Q: The target is a DUF4354 family protein from an unclassified Pseudomonas.

Target sequence: MSIKALTAIALSAVVLSAHAERPEPTPSLFLMSTYKNQGSIWANGNGVYFKAFDASLLNTGKEDVDLSKLCFQAYDAKGNAYGIDTIDESLSEGILKEWQSVRGFYQFTGEMGVLDASMVKASYGCPLTNAPDH

Starting minibinder: MEPEFEVKVEEVTDDDGNEIYRFILLVNGKVKLVVYAPEEDIPRALAILDVAMDFYEDYPDAGAIFYLELGEEQ

Structure prediction before any mutation:
């Protein structure tokens, strides 16, 4: 019997146990993201950066997922969070029923660190700190 | 060109001695996703694999980021 420490399977699904302070729990879901494009917009020597992903979202639980309640955040390896600038309607509106999936893209914006984003998470409500403002 | 998919299923024993299943998705011969599930969660594991295969059909060479929220466990 080989017990590859389950912690050594970094390329597979990750158990996330941190619970947000919101009273409404996030339903069970599976999110898959892949790099789409990135860039910057420069004015007067200042830059705003963005990173976009193509995504698939699957409801893996018995409860309906209200897509309008989902907050997507990207994270870099240092744990800095970046918020949505643009998101497809297919990922942000409507009800995703059990076993249903939707596809679309989203774009995160912020300082240059957003280009190093390597994790994307979804939850009901955004964490109070690091939530993006427009 | 369509990617080649292979799904391997293995019965393994966890640290507590319980039997669980390991699902391994290979795309063009490379491991892309591993899902562990006890028997009662096999349908969930298969649904995840279906979504992943559908995604990799369009993006066979992409590196992907996975996030699984378990919600309140049933």
């Amino acid at each position: 019997m080989s017990i590859k420490a389950l912690t050594a399977i970094a390329l597979s699904a990750v158990v996330l146990s941190a619970h947000a302070e919101r009273p409404e729990p996030t339903p069970s879901l599976f999110l898959m993201s892949t790099y789409k494009n990135q860039g910057s917009i420069w004015a007067n020597g200042n830059g705003v950066y963005f990173k976009a992903f193509d995504a698939s979202l699957l409801n893996t639980g018995k409860e309906d997922v209200d897509l309008s309640k989902l907050c997507f955040q990207a994270y870099d390896a240092k744990g800095n969070a970046y918020g949505i600038d643009t998101i497809d309607e297919s990922l942000s509106e409507g009800i995703l029923k059990e076993w249903q999936s939707v596809r679309g893209f989203y774009q995160f914006t912020g300082e240059m660190g957003v280009l190093d984003a390597s994790m994307v998470k979804a939850s009901y409500g955004c964490p109070l700190t690091n939530a993006p403002d427009h | 060109m369509e990617p080649e998919f292979e799904v391997k299923v293995e019965e393994v024993t966890d640290d507590d001695g319980n039997e669980i299943y390991r699902f391994i998705l290979l795309v063009n011969g490379k491991v892309k996703l591993v899902v562990y599930a006890p028997e009662e969660d096999i349908p969930r594991a298969l649904a995840i694999l279906d979504v992943a295969m559908d995604f990799y059909e369009d993006y066979p060479d992409a590196g992907a980021i996975f996030y699984l929220e378990l919600g309140e466990e049933q």

A: Structures and outcomes here are computed rather than measured, with each effect resting on a prediction model's score for the interface.

Q: What happens with tryptophan in place of the binder's Thr13 and glutamate in place of Leu33?

A: The modelled interface deteriorates sharply. Neither strand position had a steady contact. Trp13 now grazes target Ile3, Glu33 lies near target Phe30 and Met32, and the binder shifts. A charge beside those nonpolar residues may be costly.

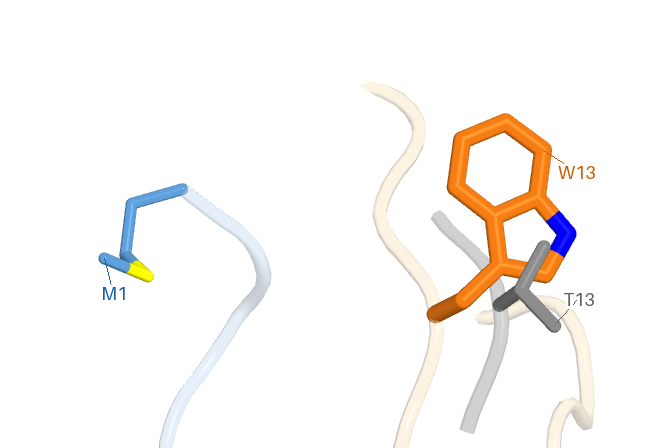
Tryptophan in place of Thr13 with target Met1; close-ups show old side chains gray, new ones orange and target residues blue. Here and below, any dashes link polar atoms that lie close in one sampled model; the description keeps to bonds found in a majority of the models.

Q: And lysine in place of Val51, with histidine in place of Ala64?

A: This mutant is a poorer predicted binder. On the helix, Lys51 keeps target Leu58 but loses Phe30, while His64 gives up target Met32. The binder moves, breaking its Asp54 salt bridge to target Arg103. Polar groups probably suit this patch poorly.

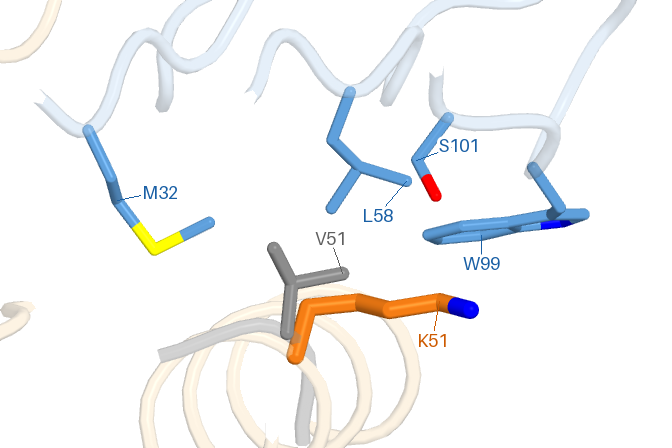
Lysine in place of Val51, with target Met32, Leu58, Trp99 and Ser101.

Q: What about phenylalanine in place of Val51 and leucine in place of Ala52?

A: It is far inferior by the score, with no reliable placement. The original residues fit against target Phe30, Leu58 and Met32, so larger ones may crowd the helix away.

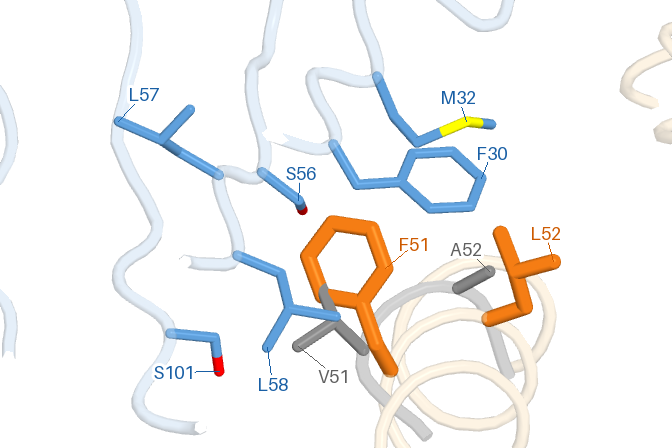
Phenylalanine in place of Val51 and leucine in place of Ala52, near target Phe30, Met32 and Leu58.

Q: How does leucine in place of Phe55 fare, with asparagine in place of both Ile65 and Glu69?

A: The modelled interface deteriorates greatly, and the docking is uncertain. In the parent, Phe55 covers target Met32, Thr34, Asp54 and Ala55, while Ile65 and Glu69 pair through their backbones with target Ser33 and Leu29. No single mutation can be blamed.

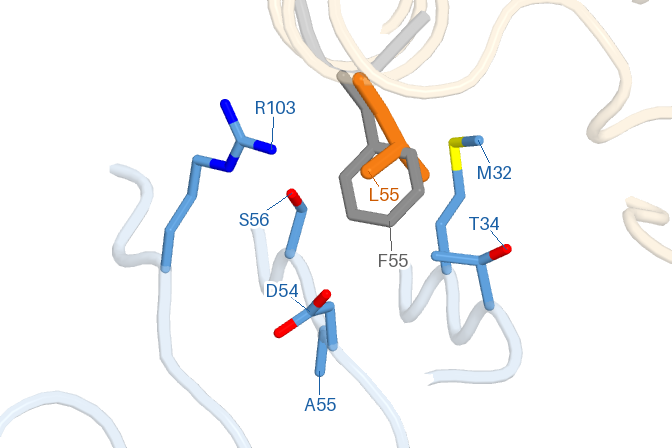
Leucine in place of Phe55, with target Met32, Thr34, Asp54 and Arg103.

Q: What follows from serine in place of Ala47 and lysine in place of Leu70?

A: A poorer predicted binder results. Ala47 rested against target Trp99, which serine only brushes, and Val51 loses target Phe30. Lys70 keeps the backbone hydrogen bond to target Ser28. Looser helix packing may be responsible.

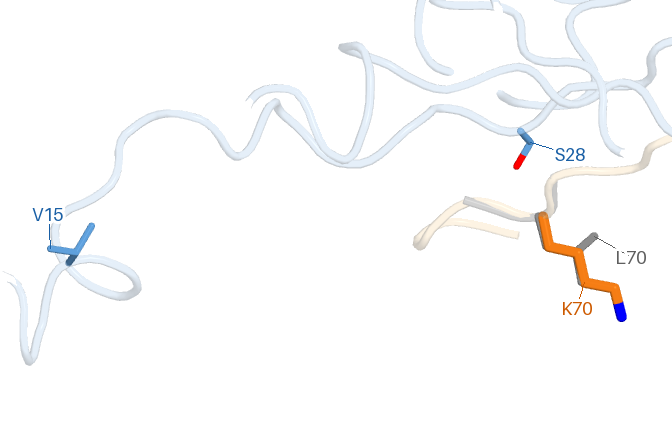
Lysine in place of Leu70, with target Val15 and Ser28.

Q: Suppose we take asparagine in place of both Ile65 and Glu69, and tyrosine in place of Phe66?

A: The modelled interface improves, making this the parent. Along this strand, Tyr66 still covers target Phe30 and Met32. Asn69 keeps its pairing with target Leu29 and adds a backbone hydrogen bond to Ser28, though Asn65 loses isoleucine's packing and pairing. Binder Leu33 and Ala52 now meet target Phe30, which may help. Credit cannot be divided among the mutations.

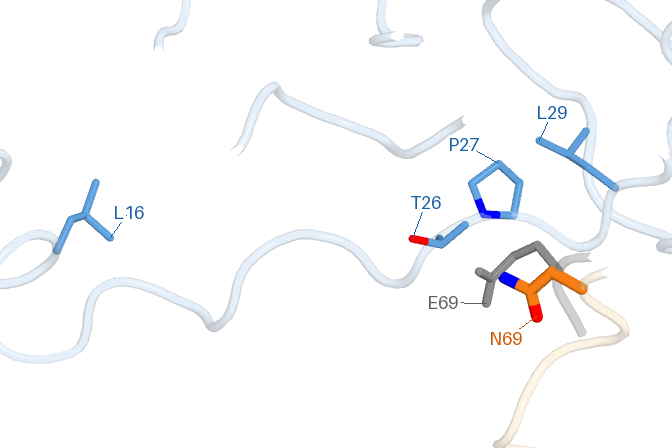
Asparagine in place of Glu69, with target Thr26, Pro27 and Leu29.

Q: And serine in place of Phe55, with phenylalanine in place of Glu73?

A: By the score, this mutant is much inferior. Phe55 spanned the target's sheet from Met32 to Arg103, whereas serine reaches only Met32. Position 73 has no steady contact either way, so the lost coverage is the likelier cause.

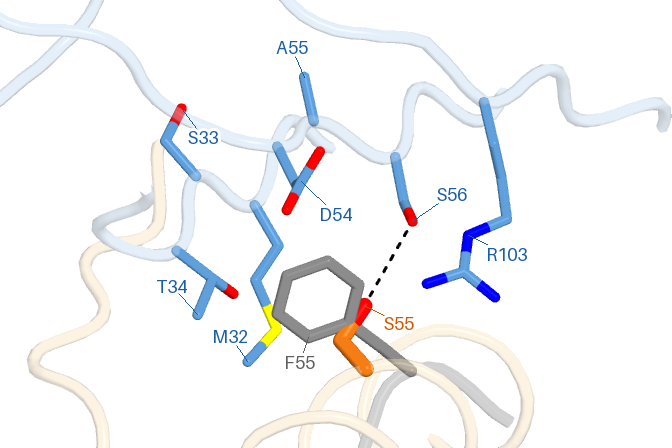
Serine in place of Phe55, with target Met32, Thr34, Asp54 and Arg103.

Q: What about glycine in place of Ala47 and phenylalanine in place of Tyr56?

A: The modelled interface deteriorates severely, which the contacts do not explain. Position 47 stays peripheral, and Phe56 keeps target Met32. Glycine's flexibility might destabilize the helix.

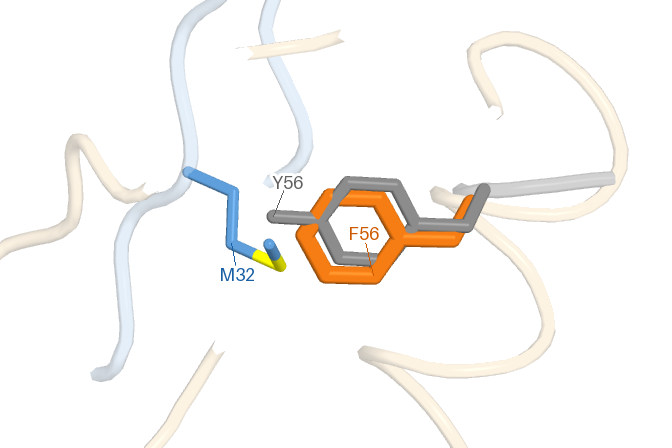
Phenylalanine in place of Tyr56, with target Met32.

Q: How about leucine in place of Asn65 and phenylalanine in place of Tyr66?

A: That makes a poorer predicted binder. Leu65 gains backbone pairing with target Ser33 and packing against Phe53 and Ser118, and Phe66 retains tyrosine's partners. However, the binder shifts and its Ala52 leaves target Phe30, perhaps outweighing the gains.

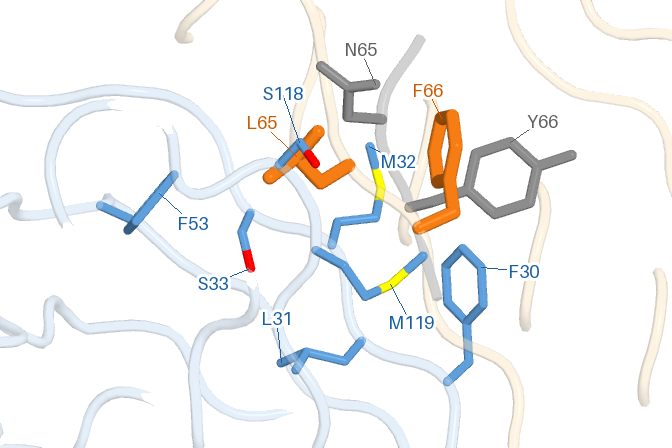
Leucine in place of Asn65 and phenylalanine in place of Tyr66, near target Phe30, Met32, Ser33 and Phe53.

Q: What does leucine in place of both Phe55 and Tyr56 do?

A: The modelled interface improves greatly, and this mutant becomes the parent. Leu55 keeps nearly all of phenylalanine's contacts, and Leu56 still meets target Met32. Binder Gly63 gains backbone pairing with target Tyr35, and Asn65 settles against target Ser118 and Met119. Smaller nonpolar side chains may let the strand seat better. Leu55 with both asparagines fared badly earlier, so Leu56, Tyr66 or both appear to matter.

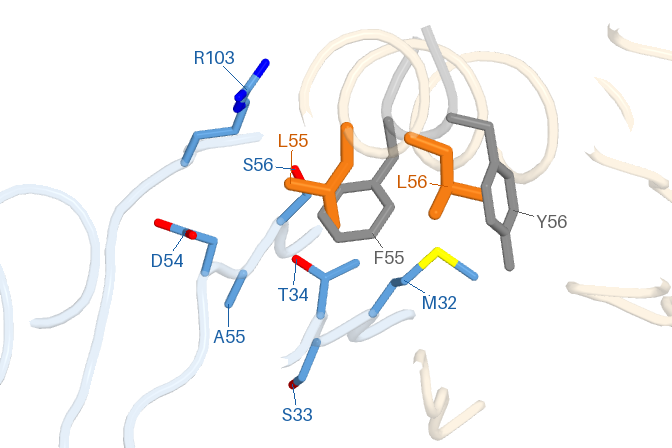
Leucine in place of Phe55 and Tyr56, with target Met32, Thr34, Asp54 and Arg103.

Q: And valine in place of Ala52, phenylalanine in place of Ala62 and isoleucine in place of Asn69?

A: This is a much poorer predicted binder, with no dependable pose. Ala52 nestled against target Phe30 and Met32, loop residue Ala62 skimmed target Thr34 and Tyr35, and Asn69 paired with target Leu29. Both mutants enlarging Ala52 fare badly, suggesting limited room, though neither isolates it.

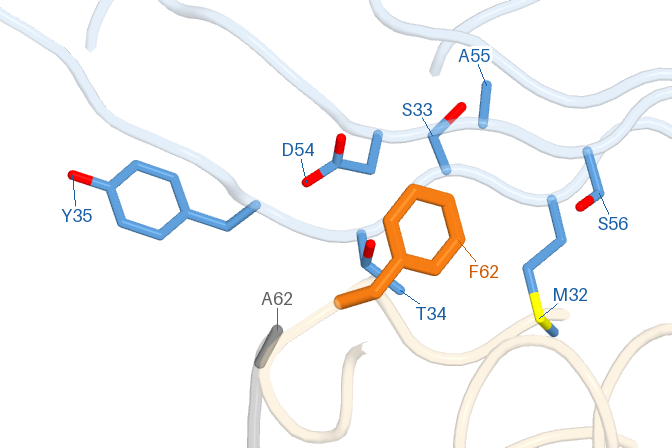
Phenylalanine in place of Ala62, with target Ser33, Thr34 and Tyr35.

Q: What about valine in place of Leu33 and leucine in place of Arg44?

A: The modelled interface deteriorates markedly. Leu44 preserves arginine's contacts with target Thr60 and Trp99, but the shorter Val33 loses target Phe30 and hardly reaches Met32. The binder shifts, and its backbone bonds from Gly63 to target Tyr35 and Asn65 to target Ser33 disappear. Leucine's reach may help anchor it.

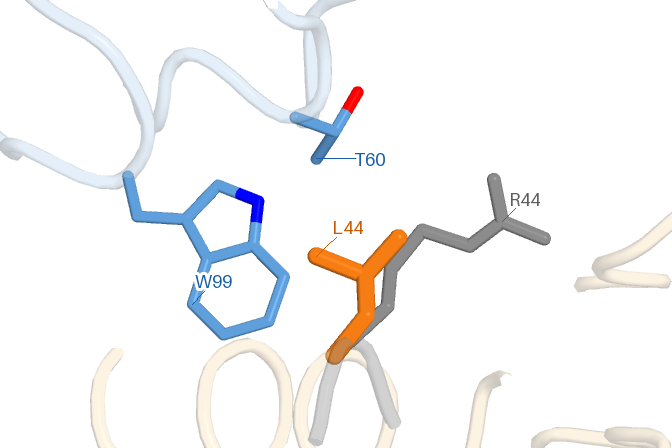
Leucine in place of Arg44, with target Thr60 and Trp99.

Q: Then isoleucine in place of Pro43 and glycine in place of Leu68?

A: The mutant is far inferior by the score and cannot be placed with confidence. Pro43 only grazed target Trp99, but Leu68 lay against target Phe30. Glycine removes that side chain and may loosen the pairing strand.

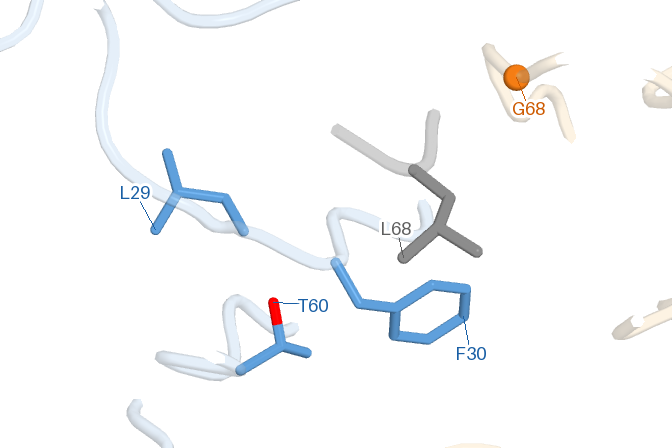
Glycine in place of Leu68, with target Leu29, Phe30 and Thr60.

Q: How do glutamate in place of Gly63, tyrosine in place of Asn65 and leucine in place of Asn69 fare?

A: Together they give a poorer predicted binder. All retain their backbone pairing, and Leu69 adds packing against target Leu29 and Tyr124. Tyr65, however, loses target Met119 and asparagine's hydrogen bonds to the backbone of target Ser118 and Val120. Those bonds may be worth more than the added nonpolar contact.

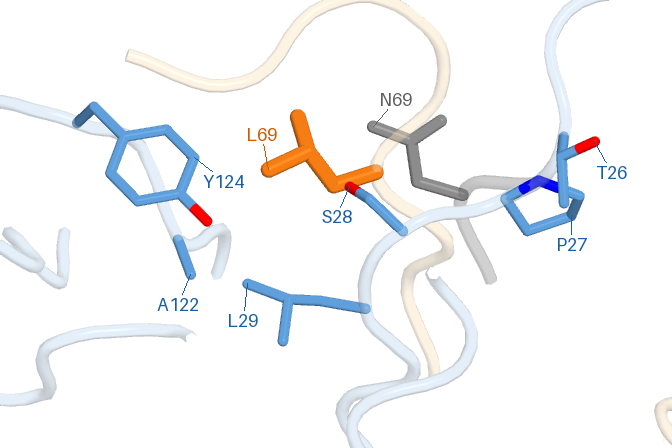
Leucine in place of Asn69, with target Ser28, Leu29 and Tyr124.

Q: And glutamine in place of Arg44, with proline in place of both Leu56 and Tyr66?

A: The modelled interface deteriorates drastically, leaving the binder's position unresolved. Arg44 met target Thr60 and Trp99, and the other two covered target Met32. Proline lacks a backbone amide hydrogen and probably disrupts both helix and strand.

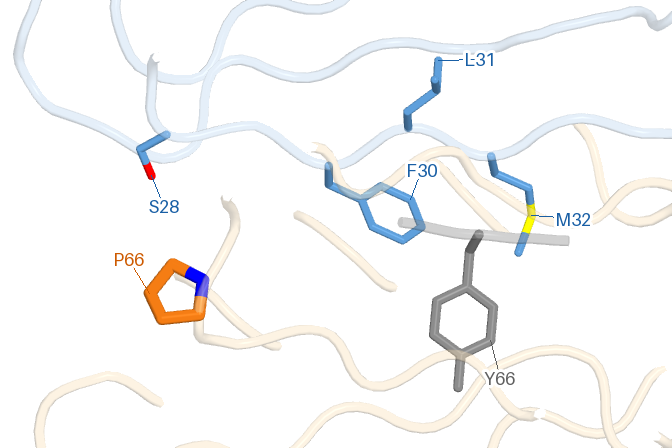
Proline in place of Tyr66, with target Phe30, Leu31 and Met32.

Q: What about lysine in place of Tyr67 and alanine in place of Leu70?

A: This mutant is inferior by the score. Lys67 maintains backbone pairing with target Leu31 but loses the ring's contact with target Lys121, and the like charges may repel. Position 70 makes only faint contact before and after.

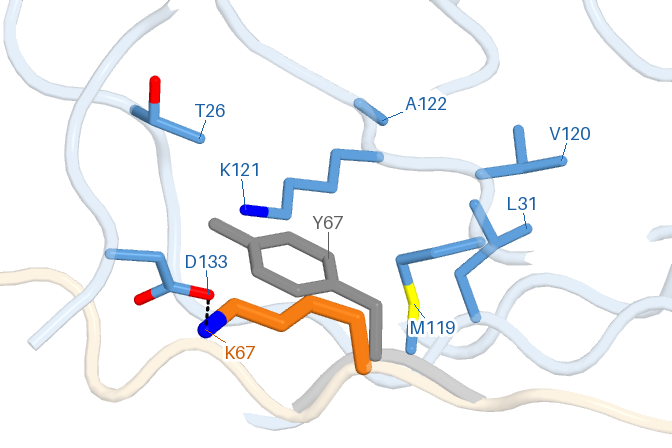
Lysine in place of Tyr67, with target Leu31 and Lys121.

Q: What comes of isoleucine in place of Leu55 and phenylalanine in place of Leu68?

A: The result is a far poorer predicted binder. Both keep the same target partners, so the contacts offer no explanation. Isoleucine's branching near the backbone may strain the helix, or the ring may fit awkwardly beside target Phe30.

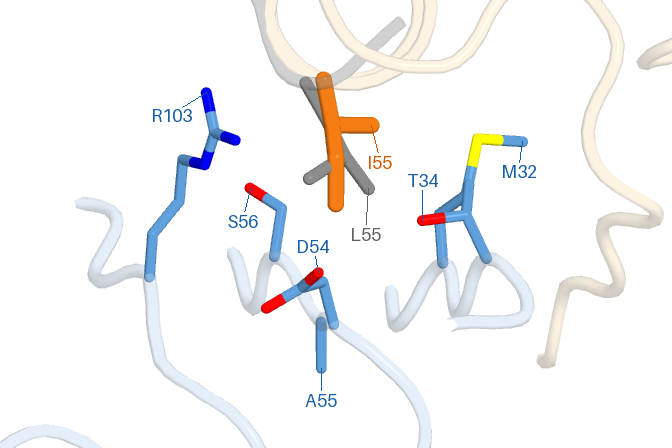
Isoleucine in place of Leu55, with target Met32, Thr34, Asp54 and Arg103.

Q: And phenylalanine in place of Tyr59, with lysine in place of Ala62?

A: The modelled interface is essentially unchanged, and the parent stays. Phe59 loses the hydrogen bond to target Asp54 but still lies against it and Thr34, suggesting the hydroxyl is dispensable. Lys62, like alanine, only skims target Thr34 and Tyr35.

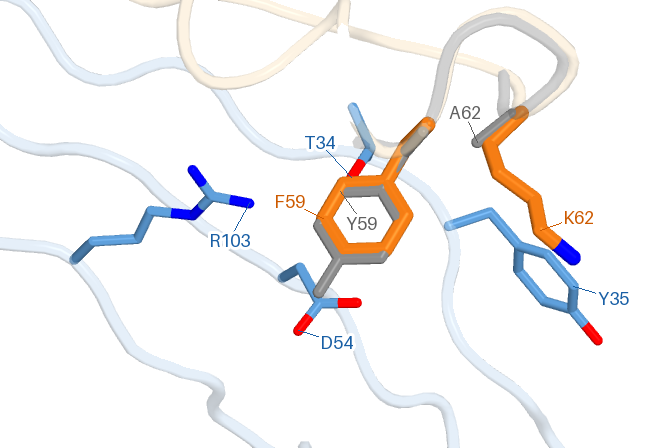
Phenylalanine in place of Tyr59 and lysine in place of Ala62, with target Thr34, Tyr35 and Asp54.

Q: Which design is best overall?

A: The one carrying Leu55, Leu56, Asn65, Tyr66 and Asn69. It is a far better predicted binder than the start, with a confidently modelled interface.

Final sequence: MEPEFEVKVEEVTDDDGNEIYRFILLVNGKVKLVVYAPEEDIPRALAILDVAMDLLEDYPDAGANYYLNLGEEQ

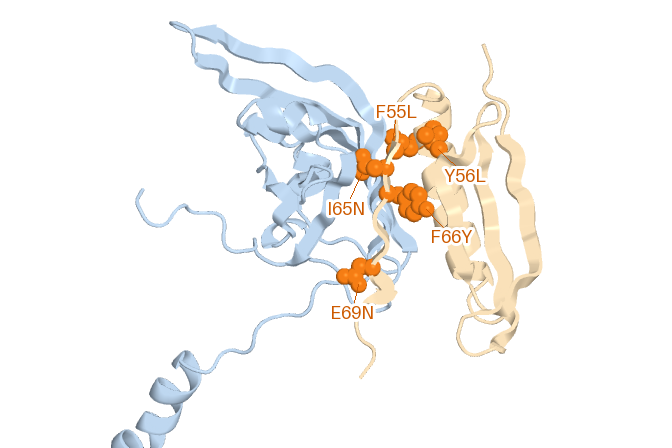
The final complex, with the target pale blue, the binder pale orange and side chains that differ from the start as orange spheres.

Q: What does this target want from a binder?

A: The predictions favor a strand that pairs, through binder positions 63, 65, 67 and 69, with target Tyr35, Ser33, Leu31 and Leu29. Asparagine at 65 adds hydrogen bonds, and tyrosine at 67 lies against target Lys121.

They also favor closely fitted nonpolar cover for target Phe30 and Met32, supplied by binder Leu33, Ile48, Val51, Ala52, Leu55, Leu56, Tyr66 and Leu68. At the edges, binder Asp54 and Asp58 form salt bridges with target Arg103, and a ring at 59 covers target Thr34.

Since the mutations came in groups, the warnings are inferences: avoid charge in the nonpolar patch, extra bulk at 51 and 52, serine or isoleucine at 55, and glycine or proline within the helix or pairing strand.